# Variants of a minibinder against a sugar-phosphate nucleotidyltransferase

The target is a sugar-phosphate nucleotidyltransferase from Entomoplasmatales.

Target sequence: MINIKLLQNINLNDEWYTQKYAVKPILEFLKPNSKILCPFDTKDSEYVKVLTEAGHYILYTHIDQNKDFFTWTNEETKHFDYIISNPPFSKRKQVIEHLFTLGKPFVMLMPLVSITLKPIREKIAQCELLVFDKIIKFISNNGMICKNPPSETAYICHNVLPYQIMYRKLEE

Starting binder sequence: MTPRDREFAALRRQYAGDPEMLDIIRRERNADLFVRRVRKLAREAGADETDGEVAATKKGQDPYEALLRLAAEMAAE

Modelled complex:
């Protein structure tokens, strides 16, 4: 059943946590031992954990640490190889706009419908999509798995994937 | 016609006088059709799905136009 709240209230909860099985598929596309910025993550994020275990060097930051992603400049980000996160869905447009201002390769988990939004749509030819065989189930703030996710999600990437639209199976 | 197609049709009728909501519904339907088409192509390709690149397109193809094209194809069936 289509959740009407998905259509009207997609921003009701911006804290959706990505499970390990949904992070692992991006590993094959990353250069080994890369310097990675995770701008919407804490030390407990599966992005930080999986990427560190794979041998990457992670700087994670969250707005709670008085380190707002939108204040990062080209000079501050020039040394990163990738910017990778599951950003707050309510800020998708501003995140994509800022990512293109920075000009770094990026990997962002977002609702697939996001490619229809003007700032993303206008840039989408410069992006690659990684689509999955099933819907990704996120973990809410209270630690519970969301069994009925509000939207299909995909990775929206820039200068990362070898093809414009790619498909992978998720291994739960 | 899937149960999800019927749900989108019902939503379009429910919000027939609301252009902003109709635009949201249309965009969500197009995303759903796109994902269904990608998954269908992956299934038809068989064993290559486990190795990964079933929906591959050449670099530079506009994913938004691909979404619209695939949605139009599903609608014509």
């Amino acid at each position: 059943m289509i959740n009407i709240k998905l259509l009207q209230n997609i921003n009701l909860n911006d804290e959706w946590y990505t499970q390990k099985y949904a992070v692992k598929p991006i590993l094959e596309f990353l250069k080994p031992n890369s310097k990675i910025l995770c701008p919407f993550d804490t030390k407990d994020s599966e992005y930080v954990k999986v990427l560190t275990e794979a041998g990457h060097y992670i700087l994670y930051t969250h707005i709670d640490q008085n380190k707002d992603f939108f204040t990062w400049t080209n000079e501050e980000t020039k040394h990163f190889d990738y910017i990778i996160s599951n950003p707050p869905f309510s800020k998708r447009k501003q995140v994509i706009e800022h990512l293109f201002t920075l000009g770094k390769p990026f990997v962002m988990l977002m609702p697939l419908v996001s490619i229809t939004l003007k700032p993303i749509r206008e840039k989408i030819a410069q992006c690659e999509l990684l689509v999955f065989d099933k819907i990704i189930k996120f973990i809410s703030n209270n630690g519970m798995i969301c069994k009925n996710p509000p939207s299909e999600t995909a990775y929206i990437c820039h200068n990362v994937l070898p093809y414009q639209i790619m498909y992978r199976k998720l291994e739960e | 016609m899937t149960p999800r197609d019927r749900e989108f049709a019902a939503l379009r009728r429910q919000y027939a006088g609301d252009p902003e909501m109709l635009d949201i519904i249309r965009r969500e339907r197009n995303a759903d059709l796109f994902v269904r088409r990608v998954r269908k192509l992956a299934r038809e390709a068989g064993a290559d799905e486990t190795d990964g690149e079933v929906a591959a397109t050449k670099k530079g193809q506009d994913p938004y136009e691909a979404l619209l094209r695939l949605a139009a194809e599903m609608a014509a069936e």

All structures and binding effects here are computed rather than measured, and may be mistaken.

## The binder's strand and its surroundings

Trial 1. Is D51W/A56V/P63Y expected to weaken or strengthen the binder's association with the target?

Prediction: Weakens it greatly. In the starting binder, loop residue Asp51 has no stable target contact, while Ala56 in the strand and Pro63 in helix 3 just graze target Ile165. With all three enlarged, the binder cannot be placed reliably. Crowding is a plausible cause, but no single edit can be blamed. The starting design remains the current lead.

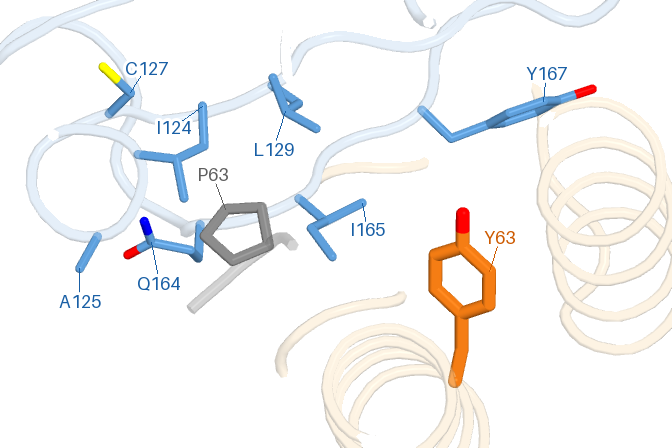
P63Y overlaid on the earlier pose, with the old side chain gray, the new one orange, and target residues including Ile124, Leu129 and Ile165 blue. Each close-up shows one of several predicted models, with close polar atoms joined by dashes; the text goes by what most predictions agree on, which may be fewer bonds.

Trial 2. Is predicted binding to the target enhanced by E49R?

Prediction: No, essentially unaltered. Glu49, in a binder loop, has no lasting partner, and arginine there only brushes target Arg168. The binder moves, separating its Phe34 from target Leu112 and breaking its Arg39 hydrogen bond to the backbone of target Phe132. Position 49 seems too peripheral for its charge to matter much. The edit is not kept.

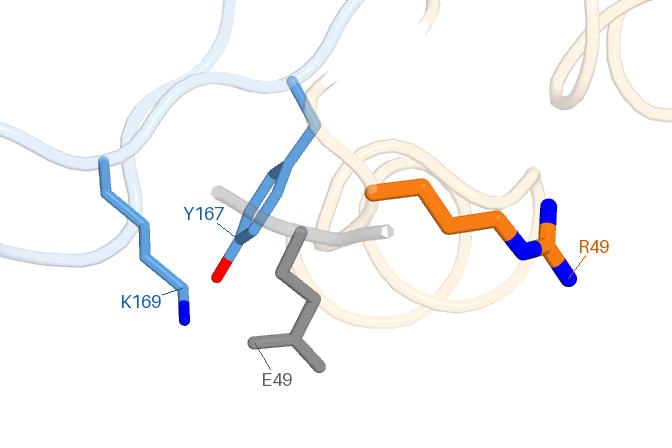
E49R with target Tyr167 and Lys169.

Trial 3. Classify the modelled effect of A31V/E53L/T57E on binding as increased, decreased, or unchanged.

Prediction: Increased. In binder helix 2, Ala31 rests against target Leu112, whereas the larger valine reaches Val113 too. In the binder's strand, Glu53 lies against target Tyr163, its leucine replacement skims target Ile165, and position 57 has no consistent contact either way. Binder Ile24 also picks up target Ile4 and Gln8. Fuller hydrophobic packing at position 31 may help, though the edits are not tested separately. All three enter the current lead.

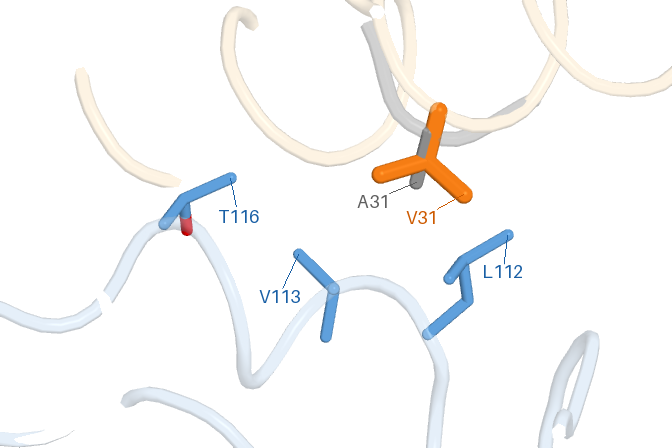
A31V with target Leu112, Val113 and Thr116.

Trial 4. Evaluate D51Y: is it predicted to be a better binder, a worse binder, or equivalent?

Prediction: A much worse binder. In the current lead, Asp51 lies against target Tyr163 and Met166 and forms a salt bridge with target Arg168. Tyrosine trades all of these for contact with target Tyr167. A bulky ring probably fits this loop site poorly, and losing the charge may add to the cost. Asp51 stays.

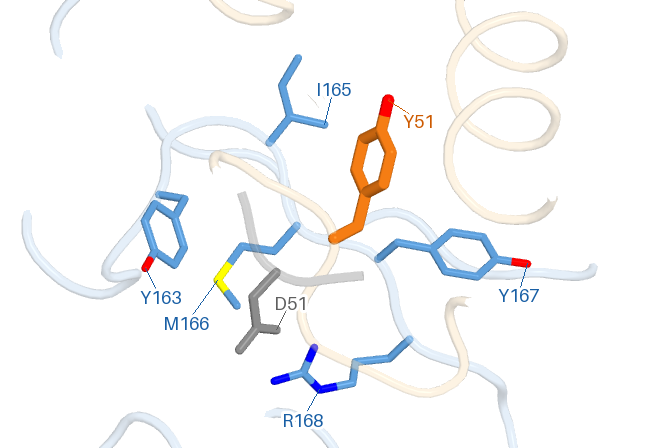
D51Y with target Tyr163, Met166, Tyr167 and Arg168.

Trial 5. Does D62P weaken or strengthen the computed association?

Prediction: Weakens it. Binder Asp62, just before helix 3, touches target Ala125. Proline loses that contact, and the binder settles differently, with its Phe34 leaving target Val131 and its Arg27 near the like charge of target Arg121. Aspartate may help hold the loop in a shape suited to docking. The edit is dropped.

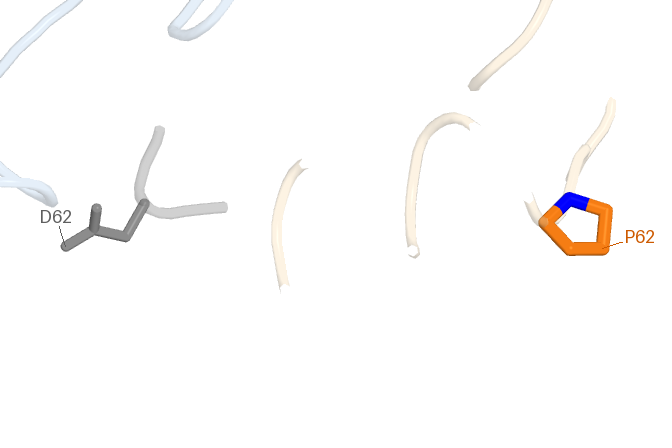
D62P, with the old binder overlaid on the new pose.

## Around the target's N-terminus and Thr116

Trial 6. Is binding expected to be enhanced by R27V?

Prediction: No, diminished. Arg27, in binder helix 2, lies along target Leu7 and Thr116 and hydrogen-bonds to the Thr116 backbone. Valine retains only the packing against Thr116, and binder Pro63 parts from target Leu129. Shorter reach need not be the cause: valine branches close to the backbone, which may strain this stretch of helix. The current lead keeps Arg27.

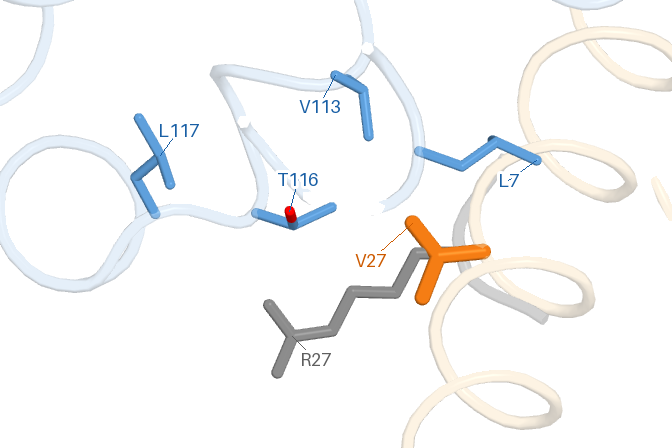
R27V with target Leu7, Val113, Thr116 and Leu117.

Trial 7. Is modelled binding increased, decreased, or unchanged by R27S?

Prediction: Unchanged. Like valine, serine touches target Thr116 while giving up the hydrogen bond and the contact with target Leu7, so those arginine interactions appear dispensable. The direct contacts do not explain why serine fares better than valine, but an unbranched, polar side chain may suit the site. With no gain, the edit is not carried forward.

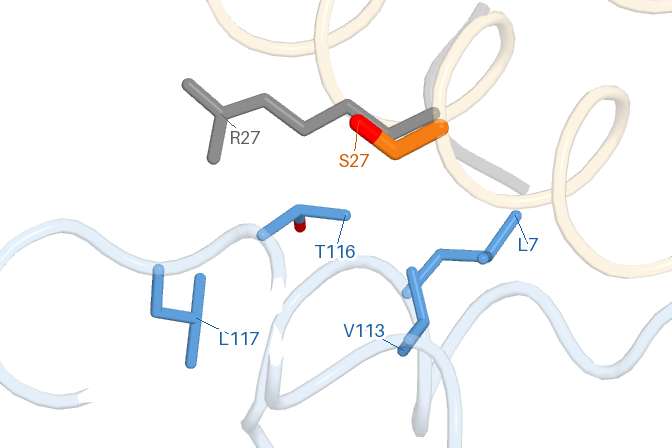
R27S with target Leu7, Val113, Thr116 and Leu117.

Trial 8. Evaluate E7M/L11V/P63V: better, worse, or equivalent in predicted binding?

Prediction: Worse. In binder helix 1, Glu7 hydrogen-bonds to the backbone of target Ile2, which methionine merely grazes. Shortening binder Leu11 to valine moves its contact from target Ile2 to Ile4. In helix 3, Pro63 nestles against target Ile124 and Leu129, while valine makes only a glancing contact with target Ile165. Two separate patches seem to loosen, and their shares of the loss are unknown. None of the edits is kept.

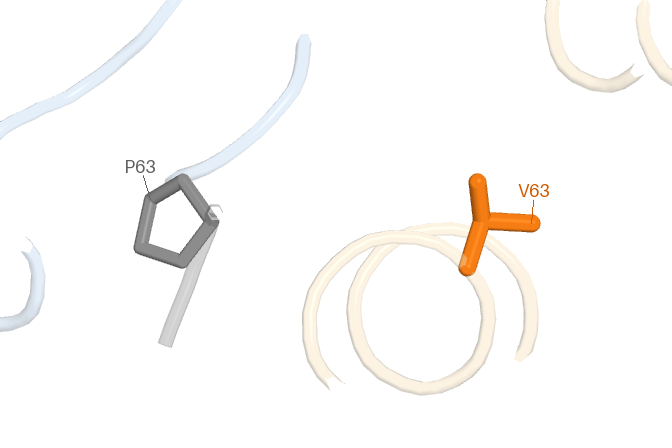
P63V, with the old binder superimposed on the new pose.

## Binder helix 2 and the loops flanking the strand

Trial 9. Is V35M predicted to weaken or strengthen the association?

Prediction: Strengthens it. Val35, in binder helix 2, contacts only target Glu152. Methionine keeps that contact and extends to target Leu112 and Val131, although binder Phe34 lets go of Val131. The longer, flexible side chain probably fills hydrophobic space that valine cannot reach. Met35 joins the current lead.

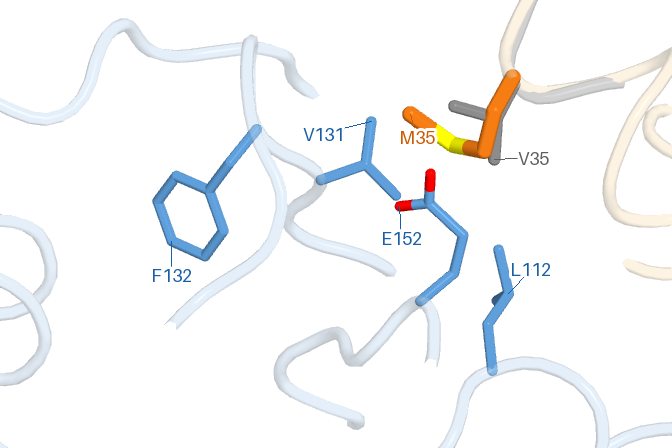
V35M with target Leu112, Val131, Phe132 and Glu152.

Trial 10. Is computed binding enhanced by V31A/Q61N/Y64Q?

Prediction: No, diminished. Binder Val31 now touches target Leu112, Val113 and Glu152, and alanine retains only Leu112. Binder Gln61 has a backbone hydrogen bond with target Gln164 that Asn61 lacks. In helix 3, Tyr64 covers target Ile115, Thr116 and Arg121, whereas glutamine instead makes a backbone hydrogen bond with target Gln164. The binder also repositions. Reduced packing is a likely cause, though it cannot be assigned to one edit. The current lead stands.

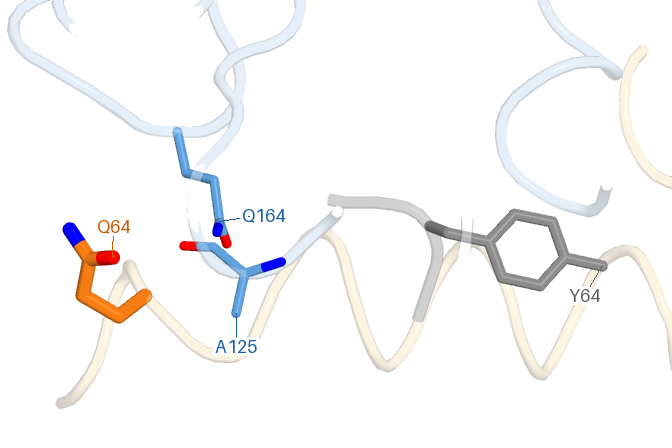
Y64Q with target Ala125 and Gln164, the old binder overlaid on the new pose.

Trial 11. Classify the expected effect of R39I on binding as increased, decreased, or unchanged.

Prediction: Sharply decreased. Arg39, in binder helix 2, hydrogen-bonds to the backbones of target Phe132 and Asp133 and forms a salt bridge with target Glu152. An isoleucine side chain can do neither, and the variant has no dependable docking arrangement. This suggests that Arg39 is a polar anchor that helps locate the helix. It is retained.

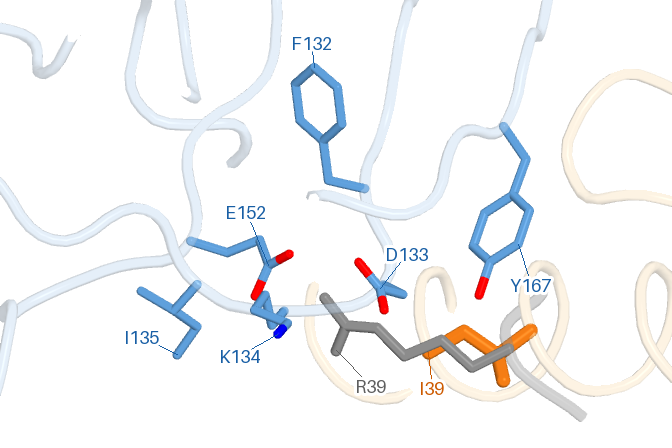
R39I with target Phe132, Asp133, Lys134 and Glu152.

Trial 12. Evaluate D62S: is it modelled as a better binder, a worse binder, or equivalent?

Prediction: A far worse binder. Serine loses the contact of binder Asp62 with target Ala125, the binder moves, and its neighbouring Pro63 comes away from target Leu129. Aspartate often caps the start of a helix, but so does serine, so capping alone is an unlikely explanation. The carboxylate's charge or geometry may be what counts. Asp62 stays.

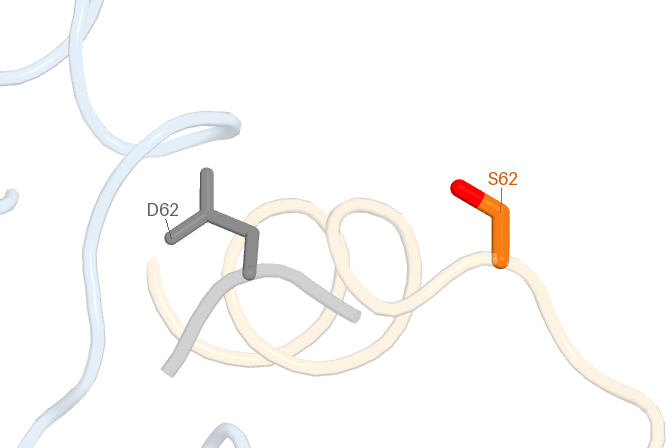
D62S, with the old binder overlaid on the new pose.

Trial 13. Does D51S/A55S/A66V weaken or strengthen the predicted association?

Prediction: Does neither. Serine at binder position 51 gives up the salt bridge to target Arg168, keeping only faint contact with it and Met166. Ser55 in the strand brushes target Tyr163 and Ile165, where alanine has no regular partner. Val66 in helix 3 sits more firmly against target Ile165 than alanine does. Either the salt bridge matters little or the other edits offset its loss, which fits the idea that bulk is the trouble with Tyr51. The current lead is unchanged.

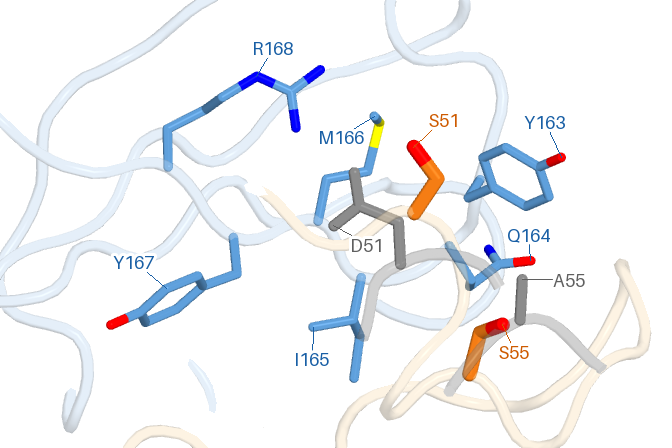
D51S and A55S with target Tyr163, Ile165, Met166 and Arg168.

Trial 14. Is binding predicted to be enhanced by D62T?

Prediction: No, greatly diminished. Threonine also fails to hold target Ala125. The binder slips, its Pro63 leaving target Leu129 and its Val54 moving from target Ile165 to Tyr163. Proline, serine and threonine all displace the binder, which points to a structural role for Asp62 beyond its modest direct contact. The edit is dropped.

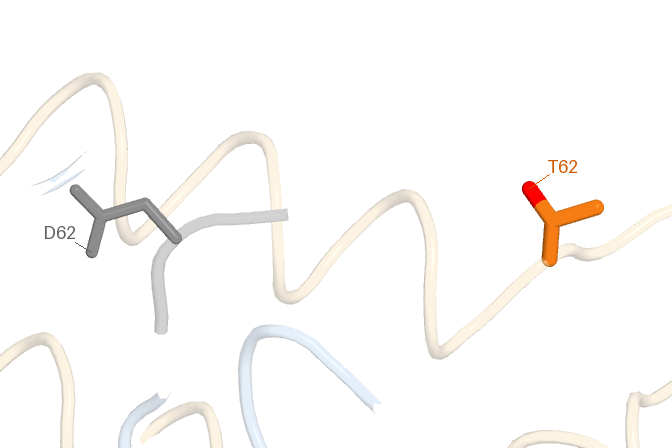
D62T, with the old binder superimposed on the new pose.

## Around target Leu112 and Ile165

Trial 15. Classify the computed effect of M21L/F34A/M35Y on binding as increased, decreased, or unchanged.

Prediction: Greatly decreased. All three positions lie in binder helix 2. Met21 meets target Ile4 and Gln8, Phe34 spans target Leu112 and Ile165, and Met35 reaches target Leu112, Val131 and Glu152. The variant yields no trustworthy complex, so its contacts are unknown. Alanine may leave a cavity and tyrosine may be too rigid for the methionine site, but neither idea is tested alone. The edits are discarded.

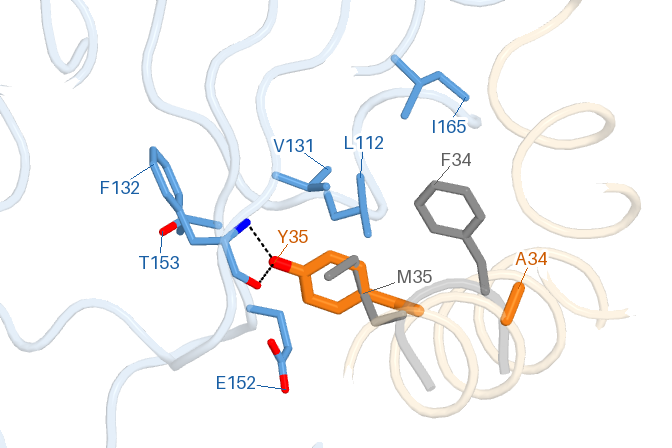
M35Y and F34A with target Leu112, Val131, Glu152 and Ile165.

Trial 16. Evaluate A56I: is it expected to be a better binder, a worse binder, or equivalent?

Prediction: A much better binder. In the current lead, strand residue Ala56 has no persistent target contact. Isoleucine lies against target Ile165 and Tyr167, and its backbone hydrogen-bonds to that of Ile165. Farther away, binder Ile25 gains target Ile4, while binder Ile24 and Arg27 lose target Leu7. Isoleucine favors strand geometry and probably supports pairing with the target's strand while covering its hydrophobic side chains. The similar valine in trial 1 comes with two bulky edits in a different background, so it is no fair test of this idea. Ile56 is kept.

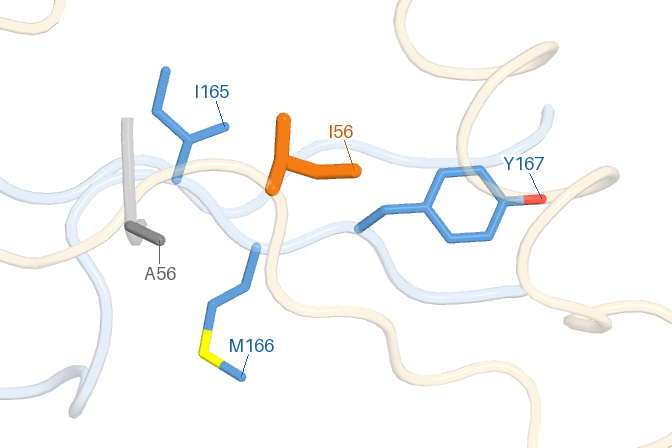
A56I with target Ile165, Met166 and Tyr167, the old binder overlaid on the new pose.

## The whole interface

The best design of the series carries A31V/V35M/E53L/A56I/T57E. It is predicted to bind far better than the start, and its interface is modelled with confidence.

Final binder sequence: MTPRDREFAALRRQYAGDPEMLDIIRRERNVDLFMRRVRKLAREAGADETDGLVAIEKKGQDPYEALLRLAAEMAAE

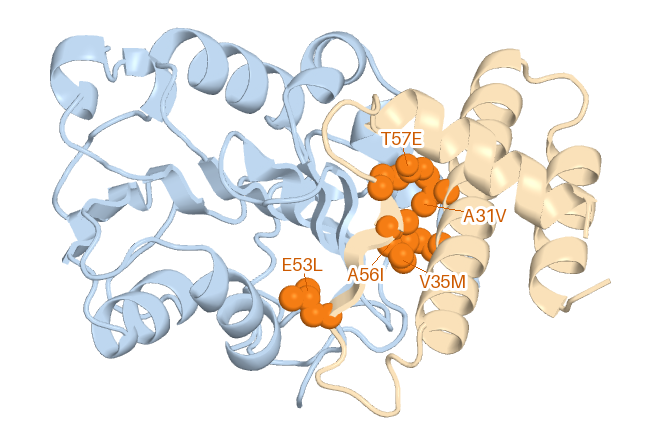
The final complex, with the target pale blue, the binder pale orange, and side chains that differ from the start as orange spheres.

The predictions favor a binder strand that pairs with the target's backbone along Gln164 to Tyr167, here through binder Val54, Ile56 and Glu57, with a branched hydrophobic side chain at position 56. They also favor a nonpolar face on helix 2 over target Leu112, Val113 and Val131. Flexible Met35 has direct support, while the evidence for Val31 and Phe34 comes from contacts and combined edits. Beside this face, position 39 calls for arginine's reach, charge and hydrogen bonds, and the loop before helix 3 does best with aspartate at 62.

Combined edits also argue, less firmly, for keeping binder Glu7 and Leu11 against target Ile2, and Pro63 and Tyr64 at the start of helix 3. Binder position 49 tolerates either charge, and position 27 accepts arginine or serine. The predictions disfavor a large aromatic residue at 51, valine at 27, isoleucine at 39, and proline, serine or threonine at 62.